# Design review: a minibinder against the ParE toxin

The target was the ParE toxin of the parDE type II toxin-antitoxin system from Chitinophagaceae.

Target sequence: MQINYTTDAFYALIQLVNYIESKNTQGAGLRWLSRFEKFLERKLKSASQIKLCNNIAFQQLNLRCIYFNEWIVAFSVYEDSVLIEALLHKSRISD

Starting binder: MTKEEELRKKLLESISDMITILKKALAALDTASGEKDLRQILVTILLLMRMFKTQAKTVGQKDDVSEEVDEYEEKAEEKYEKFKKN

Predicted structure:
């Protein structure tokens, strides 16, 4: 299962990793990224079984959601890959 | 357009955007001062390099995209190793 990102989702990931790095000890952002990537690998093994997001706009885009800490990861499922389309703080979205 | 063709189109657009961002980050790396700014630029470059490899593999253009990405990756890793030693 390949995990891919849209430009928007990838940019959000870069900004988040750099934010964590700037607010913590050196290397914290990369350690967070390692945990995040392991989480994605584990949860997205069964990506097609994950239900659509509760948020109406994401549902209408046929996106599925998983949560890592305070972060929502919105994605779509393809034959041999997953496309991460959004990464945002849970406070930025309502159900 | 099939679902897989739509994915391929999205990933090719993303690769093009990522190359643009990478070129800007490498240019900023050459003129960066201060440890905090340099670290942020290096983290950005390393994330971009990782994602290029995955996206090139998915779209089946690993030979062409991989060669260009490998050249950038070598440059970024070399600069990062020099930074880490200082």
């Amino acid at each position: 299962m390949q995990i891919n990102y849209t430009t928007d989702a990838f940019y959000a990931l870069i900004q988040l990793v750099n934010y964590i790095e700037s607010k913590n000890t050196q290397g914290a952002g990369l350690r967070w990224l390692s945990r995040f990537e392991k989480f994605l690998e584990r949860k997205l093994k069964s990506a097609s079984q994950i239900k659509l997001c509760n948020n109406i706009a994401f549902q209408q885009l046929n996106l599925r959601c998983i949560y890592f800490n305070e972060w929502i990861v919105a994605f779509s499922v393809y034959e041999d890959s997953v496309l991460i389309e959004a990464l945002l703080h849970k406070s930025r979205i309502s159900d | 357009m099939t679902k897989e063709e739509e994915l391929r189109k999205k990933l090719l657009e993303s690769i093009s955007d990522m190359i643009t961002i990478l070129k800007k980050a490498l240019a900023a790396l050459d003129t960066a001062s201060g440890e905090k700014d340099l670290r942020q630029i290096l983290v950005t470059i390393l994330l971009l390099m990782r994602m290029f490899k995955t996206q090139a593999k998915t779209v089946g253009q690993k030979d062409d995209v991989s060669e260009e990405v490998d050249e950038y990756e070598e440059k970024a890793e070399e600069k990062y190793e020099k930074f880490k030693k200082n």

All structures and effects on binding described here are computed predictions, not measurements.

## 1. Q40N

The prediction for Q40N was flat binding, and the starting design remained the baseline. Gln40, in the binder's second helix, lay against target Asn18. Asparagine kept the amide on a shorter side chain and still reached that residue, so the extra length appeared unnecessary.

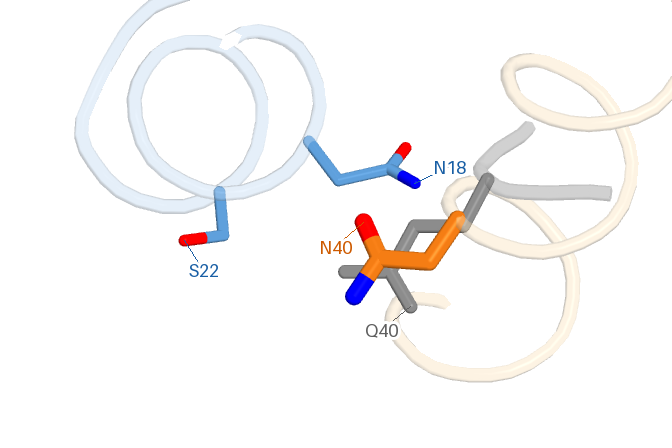
Q40N beside target Asn18 and Ser22, with the old side chain gray, the new one orange and target residues blue. Dashes in these pictures mark polar contacts in a single prediction; the description keeps to bonds found in a majority of the models.

## 2. M18T

In predicted binding, M18T left the binder on par with the baseline and was not kept. Met18 in helix 1 had rested on target Phe10, whereas the smaller threonine made no lasting contact. Hydrogen bonds from binder Ser14 and Gln55 to the target's Tyr5 backbone also disappeared, as did that from binder Asp17 to target Thr7. The contacts did not explain why these losses were tolerated.

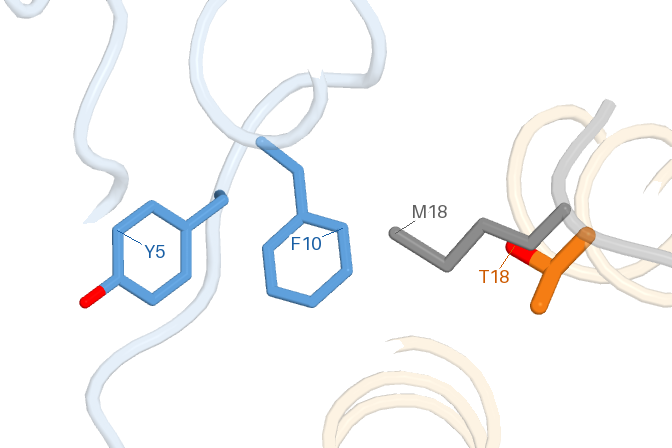
M18T near target Tyr5 and Phe10.

## 3. L11F/T54D

With L11F/T54D, the binder was predicted to hold the target far less firmly, and the pair was dropped. Leu11 in helix 1 had sat against target Asn4, while Thr54 in helix 2 skimmed the same strand from Gln2 to Asn4. The variant could not be placed reliably on the target. Crowding by the ring or a poorly solvated aspartate was plausible, but neither mutation was tested alone.

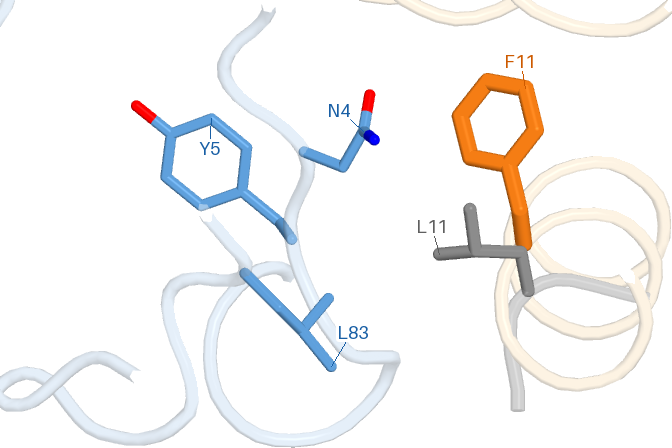
L11F with target Asn4, Tyr5 and Leu83.

## 4. L7W/E35D

The computed call for L7W/E35D was no real change in binding, so the baseline stood. In helix 1, Trp7 kept leucine's contacts with target Tyr78 and Leu83, reached Ser81 and Val82, and hydrogen-bonded to Ser76. In helix 2, Asp35 gave up a marginal contact with target Gln26. Although helix 1 also gained packing elsewhere, the broader footprint brought no net benefit.

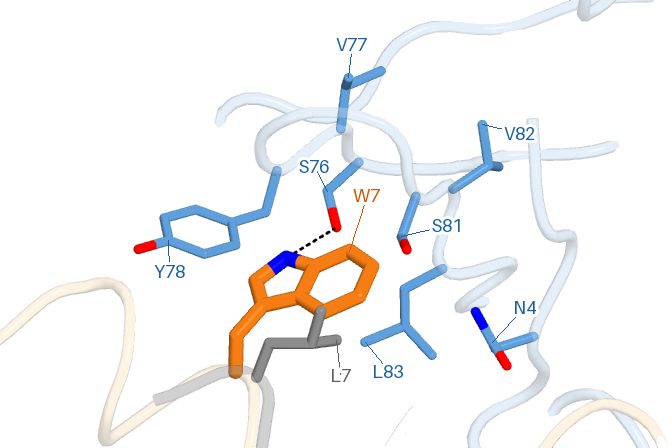
L7W among target Ser76, Tyr78, Ser81, Val82 and Leu83.

## 5. Q55T

Q55T left modelled binding level with the baseline and was set aside. Gln55 in helix 2 had leaned on target Asn4 and hydrogen-bonded to the Tyr5 backbone. The shorter threonine only grazed Asn4, and binder Ser14 also lost its bond to that backbone. These polar contacts seemed dispensable in this setting.

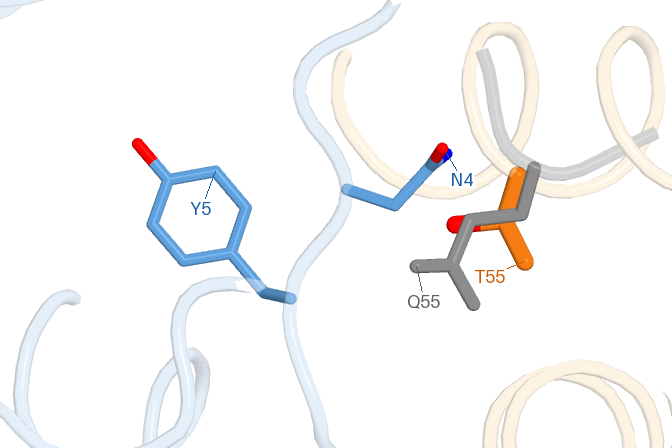
Q55T beside target Asn4 and Tyr5.

## 6. R39I/K57Y

With R39I/K57Y, the binder was expected to grip less firmly, and neither helix 2 mutation was retained. Ile39 still touched target Glu21 and Gln26 but could not replace arginine's salt bridge to Glu21. Tyr57 met target Gln2, as lysine had, and binder Val43 gained contact with target Val17. The lost charge pair was a possible cause, though the tyrosine could equally have been responsible.

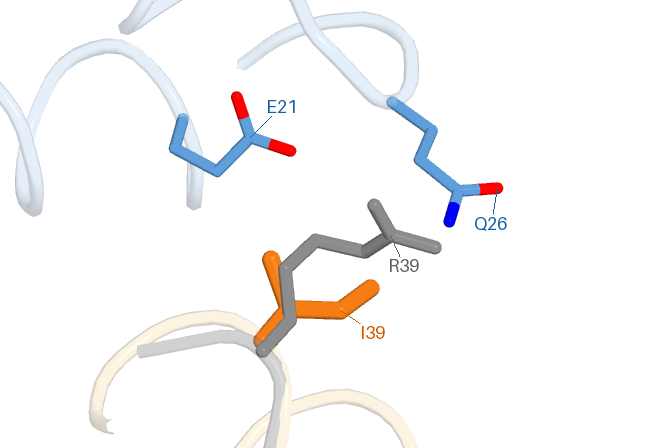
R39I near target Glu21 and Gln26.

## 7. E4F

For E4F, predicted binding was sharply down, and Glu4 stayed. This helix 1 glutamate had contacted target Tyr78 and hydrogen-bonded to the backbone of Glu79, despite their like charges. Phenylalanine removed the repulsion but found no stable contact, suggesting that a large nonpolar ring was poorly suited to the position beside this acidic loop.

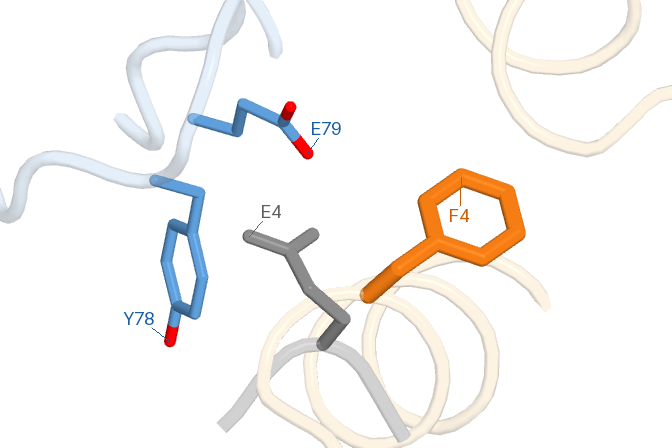
E4F with target Tyr78 and Glu79.

## 8. E4L/K10R

In computed binding, E4L/K10R was inferior to the baseline and was discarded. Leu4 touched target Glu79 but lost the backbone hydrogen bond and the Tyr78 contact. Further along helix 1, Arg10 preserved lysine's salt bridge to target Glu85, adding a hydrogen bond to Tyr78 and packing against Leu83. Given the E4F result, position 4 was the likelier source of the decline.

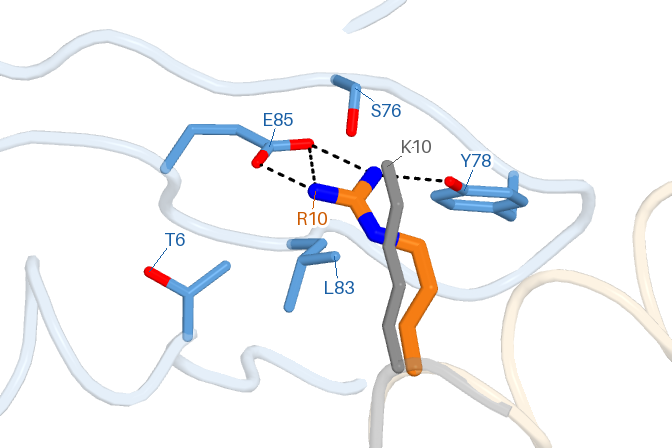
K10R among target Tyr78, Leu83 and Glu85.

## 9. E4K/Q55W

With E4K/Q55W, the modelled hold on the target weakened, leaving the baseline in place. Lys4 offered a charge complementary to target Glu79 yet made no persistent contact. Trp55 merely brushed target Asn4 and lost glutamine's bond to the Tyr5 backbone. Binder Ser14 and Asp17 also lost hydrogen bonds, while Lys10 gained one to target Tyr78. Either mutation could have contributed.

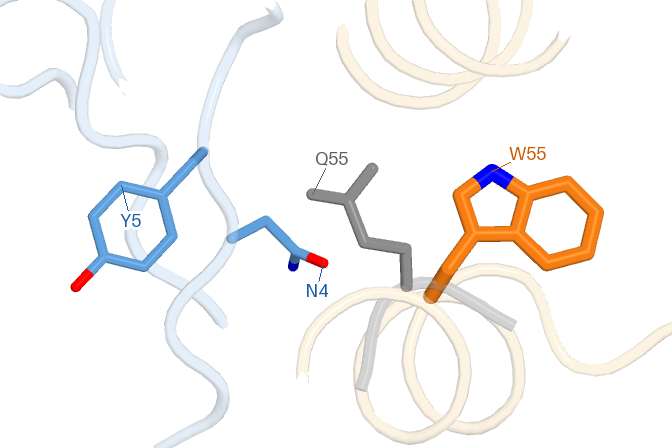
Q55W beside target Asn4 and Tyr5.

## 10. M51Q

For M51Q, predicted binding was up, and this variant became the baseline. Gln51 in helix 2 lay against target Tyr5 and Phe10, as methionine had. The contact changes came in helix 1: Ser14 gained backbone-mediated hydrogen bonds with target Thr7, Asp17 lost its bond to that residue, and Ile21 reached target Tyr11. A polar side chain of similar length may have let the binder settle differently against the target.

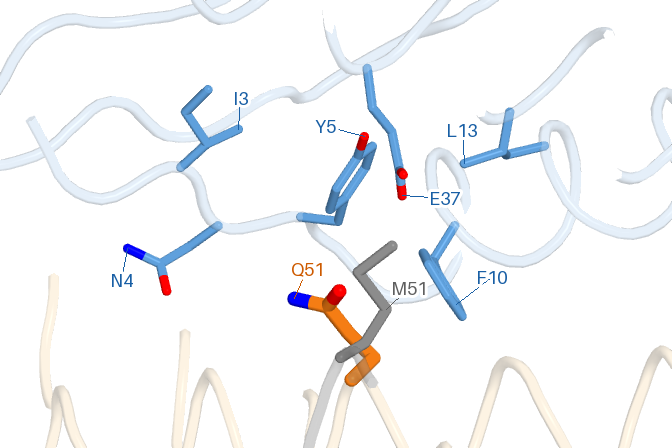
M51Q with target Tyr5, Phe10 and nearby residues.

## 11. K3R

K3R was on par with the new baseline in predicted binding and was not carried forward. Near the start of helix 1, arginine reproduced lysine's hydrogen bond to the target's Val77 backbone and its contact with Tyr78. Binder Asp17 regained its bond to target Thr7 without evident benefit. Either long, basic side chain appeared adequate.

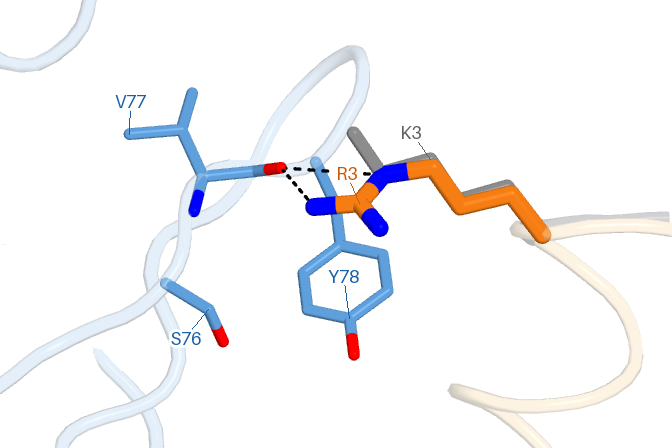
K3R near target Ser76, Val77 and Tyr78.

## 12. L7F/V43I

With L7F/V43I, the binder was predicted to hold the target more firmly, and both mutations joined M51Q in the baseline. Phe7 retained contact with target Tyr78 and Leu83 and added Ser81. In helix 2, Ile43 kept valine's contact with target Asn18 and extended to Glu21. Binder Asp17 and Arg39 gained hydrogen bonds to target Thr7 and Gln26, respectively.

Modestly larger hydrophobic residues probably filled the interface better, though neither could be credited alone. Binder Glu4 lost its bond to the target's Glu79 backbone, so that bond alone was unlikely to explain the earlier results at position 4.

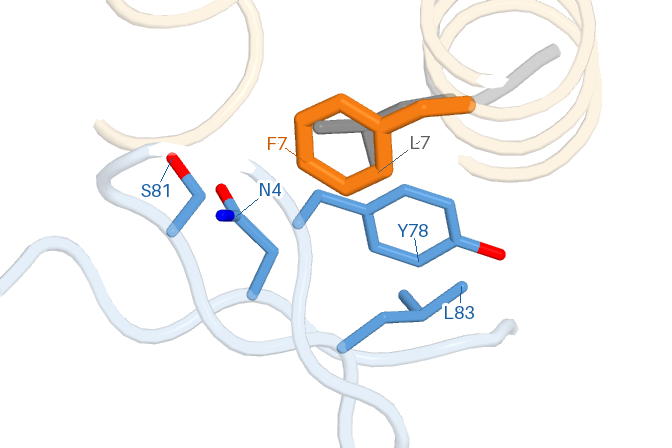
L7F among target Asn4, Tyr78, Ser81 and Leu83.

## 13. R50Y

The computed call for R50Y was a steep fall in binding, and it was rejected. Arg50 in helix 2 had formed a salt bridge with Glu37 on a target helix. Neutral tyrosine made only glancing contact there. Because this was a single mutation, it gave fairly direct evidence that the charge pair mattered.

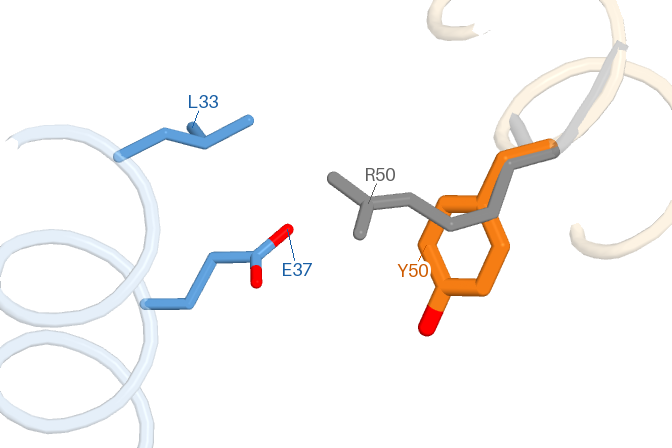
R50Y beside target Leu33 and Glu37.

## 14. K84M

In expected binding, K84M matched the baseline and was not adopted. Position 84 lay in helix 3, where neither lysine nor methionine engaged the target. Removing a charge away from the interface presumably changed little that the target could sense.

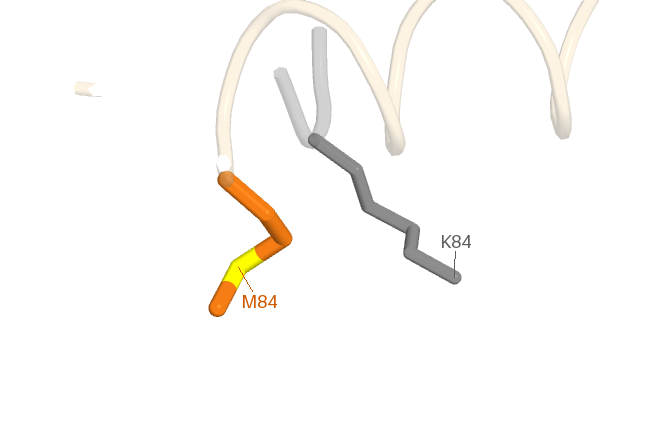
K84M, with no target residue close enough to be drawn.

## 15. I21R/R39D

With I21R/R39D, the binder was modelled as holding about as firmly, so the baseline was unchanged. Arg21 kept isoleucine's contact with target Tyr11. Asp39 lost its reach to target Gln26 and faced Glu21 with a like charge in place of a salt bridge. Binder Ser14 also lost its bonds with target Thr7.

New contacts from binder Glu4 to target Tyr78 and from binder Ile43 to target Leu30 may have compensated. The Arg39 salt bridge was apparently not essential in every setting.

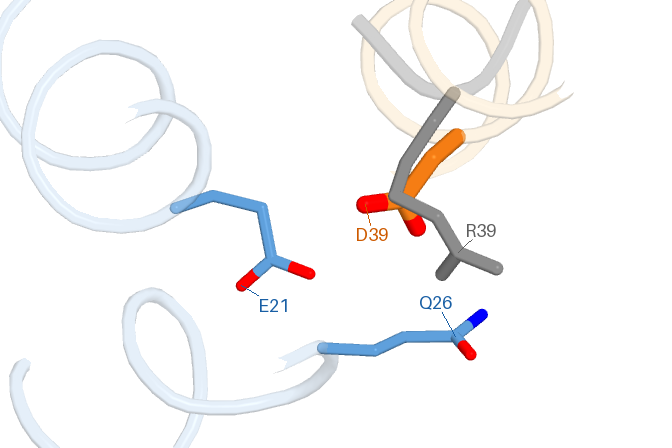
R39D near target Glu21 and Gln26.

## 16. F7H/M18L

For F7H/M18L, predicted binding was far down, and the pair was dropped. His7 still met target Tyr78 and Leu83 but lost Ser81, while Leu18 scarcely reached target Phe10. Binder Ser14 lost its contacts with target Thr6 and Thr7. Since M18T had been tolerated, the smaller, more polar ring at position 7 was the stronger suspect, although that comparison came from an earlier baseline.

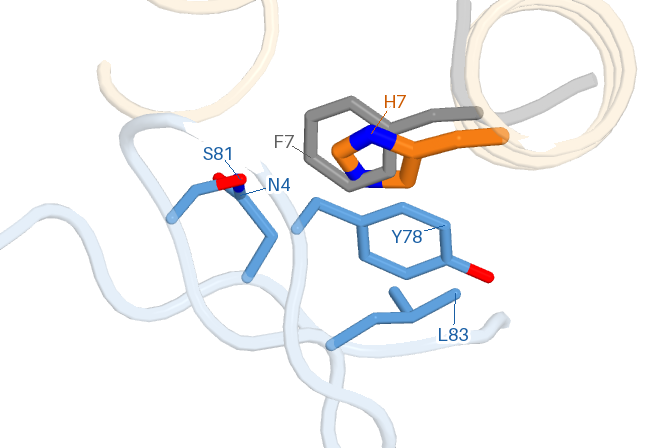
F7H among target Asn4, Tyr78, Ser81 and Leu83.

## 17. M18W/R39Q

In computed binding, M18W/R39Q was far inferior to the baseline and was not kept. Trp18 spread from target Phe10 to Tyr5 and Thr7, hydrogen-bonding to the latter. Gln39 exchanged the salt bridge to target Glu21 for a hydrogen bond and lost Gln26. Binder Ser14 lost contact with target Tyr5 and Thr6, and the hydrogen bond from binder Thr58 moved from target Asn4 to Gln2. The bulky indole may have displaced its neighbours, but its effect was not isolated.

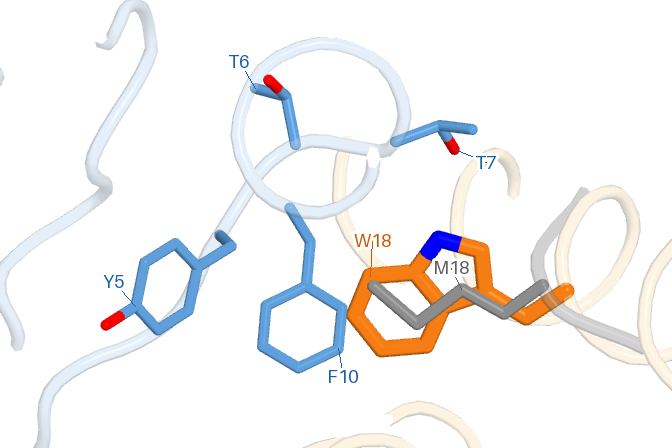
M18W with target Tyr5, Thr6, Thr7 and Phe10.

## 18. I43G

With I43G, the binder's predicted grip was much weaker, and Ile43 stayed. Glycine gave up the packing against target Asn18 and Glu21. Nearby, binder Arg39 lost its packing with Glu21 and its hydrogen bond to target Gln26, and the bond from binder Asp17 to target Thr7 also disappeared. Removing the side chain probably left a gap and may have loosened helix 2.

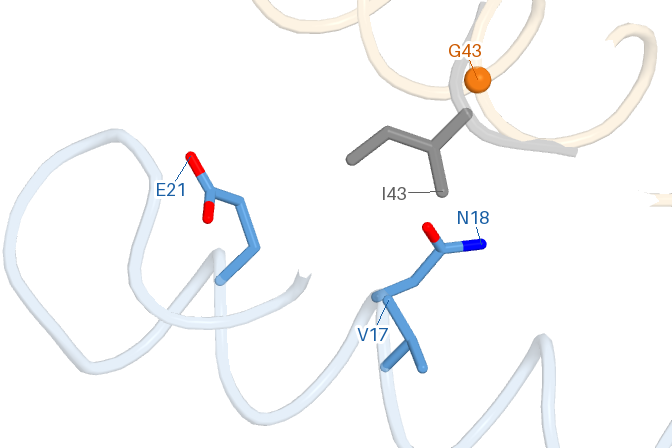
I43G beside target Val17, Asn18 and Glu21.

## 19. D70K

The prediction for D70K was flat binding, and the baseline stood. Neither aspartate nor lysine at this helix 3 position made sustained contact with the target. As with K84M, the change in charge was probably too remote to matter.

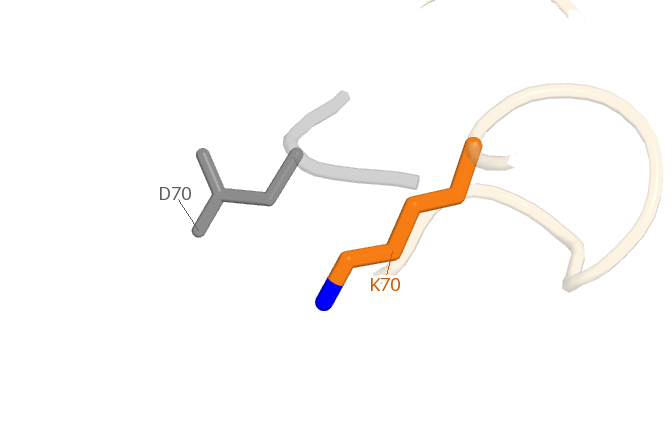
D70K, with the old binder laid onto the new pose and no target residue close enough to be drawn.

## The resulting design

The best design carried L7F/V43I/M51Q. It was predicted to bind far better than the starting design, and its interface was modelled with confidence.

Final binder: MTKEEEFRKKLLESISDMITILKKALAALDTASGEKDLRQILITILLLMRQFKTQAKTVGQKDDVSEEVDEYEEKAEEKYEKFKKN

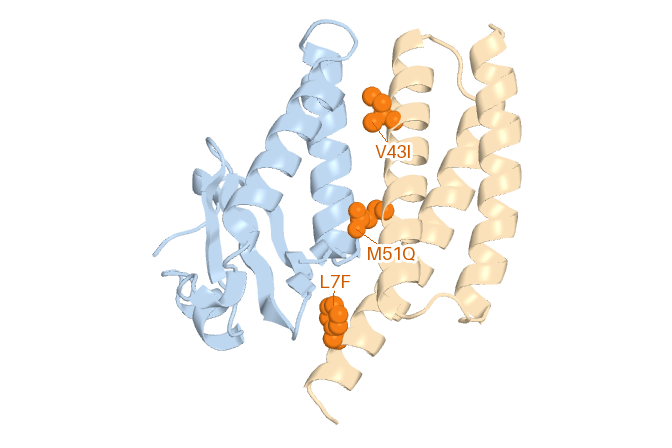
The whole final complex, with the target pale blue, the binder pale orange and side chains that differ from the start shown as orange spheres.

## What this target wants from a binder

The predictions favored an interface carried by helices 1 and 2. On helix 1, this meant a hydrophobic residue at position 7 against target Tyr78 and Leu83, with phenylalanine in the best combination, and glutamate retained at position 4, for reasons the contacts left unclear. On helix 2, they favored arginine at 50 opposite target Glu37, glutamine at 51 beside target Tyr5 and Phe10, and a branched hydrophobic residue at 43 against target Asn18 and Glu21. Arginine at 39 was a reasonable default, though the evidence was mixed.

Binder Thr44, Leu47 and Leu48 together covered the target's hydrophobic patch of Phe10, Ile14, Val17 and Leu33, and binder Ser14 bonded to the target backbone at Tyr5 and Thr7. None was varied, nor was the positive charge at position 10, opposite target Glu85, ever removed, so their importance rested on the modelled structure alone.

The predictions argued most directly against phenylalanine at 4, glycine at 43 and tyrosine at 50. L11F/T54D, F7H/M18L and M18W/R39Q were strongly disfavored as pairs, while the helix 3 mutations offered nothing. Overall, they favored modest changes in size at existing contacts, and no variant that introduced tryptophan improved on its baseline, even when it touched more of the target.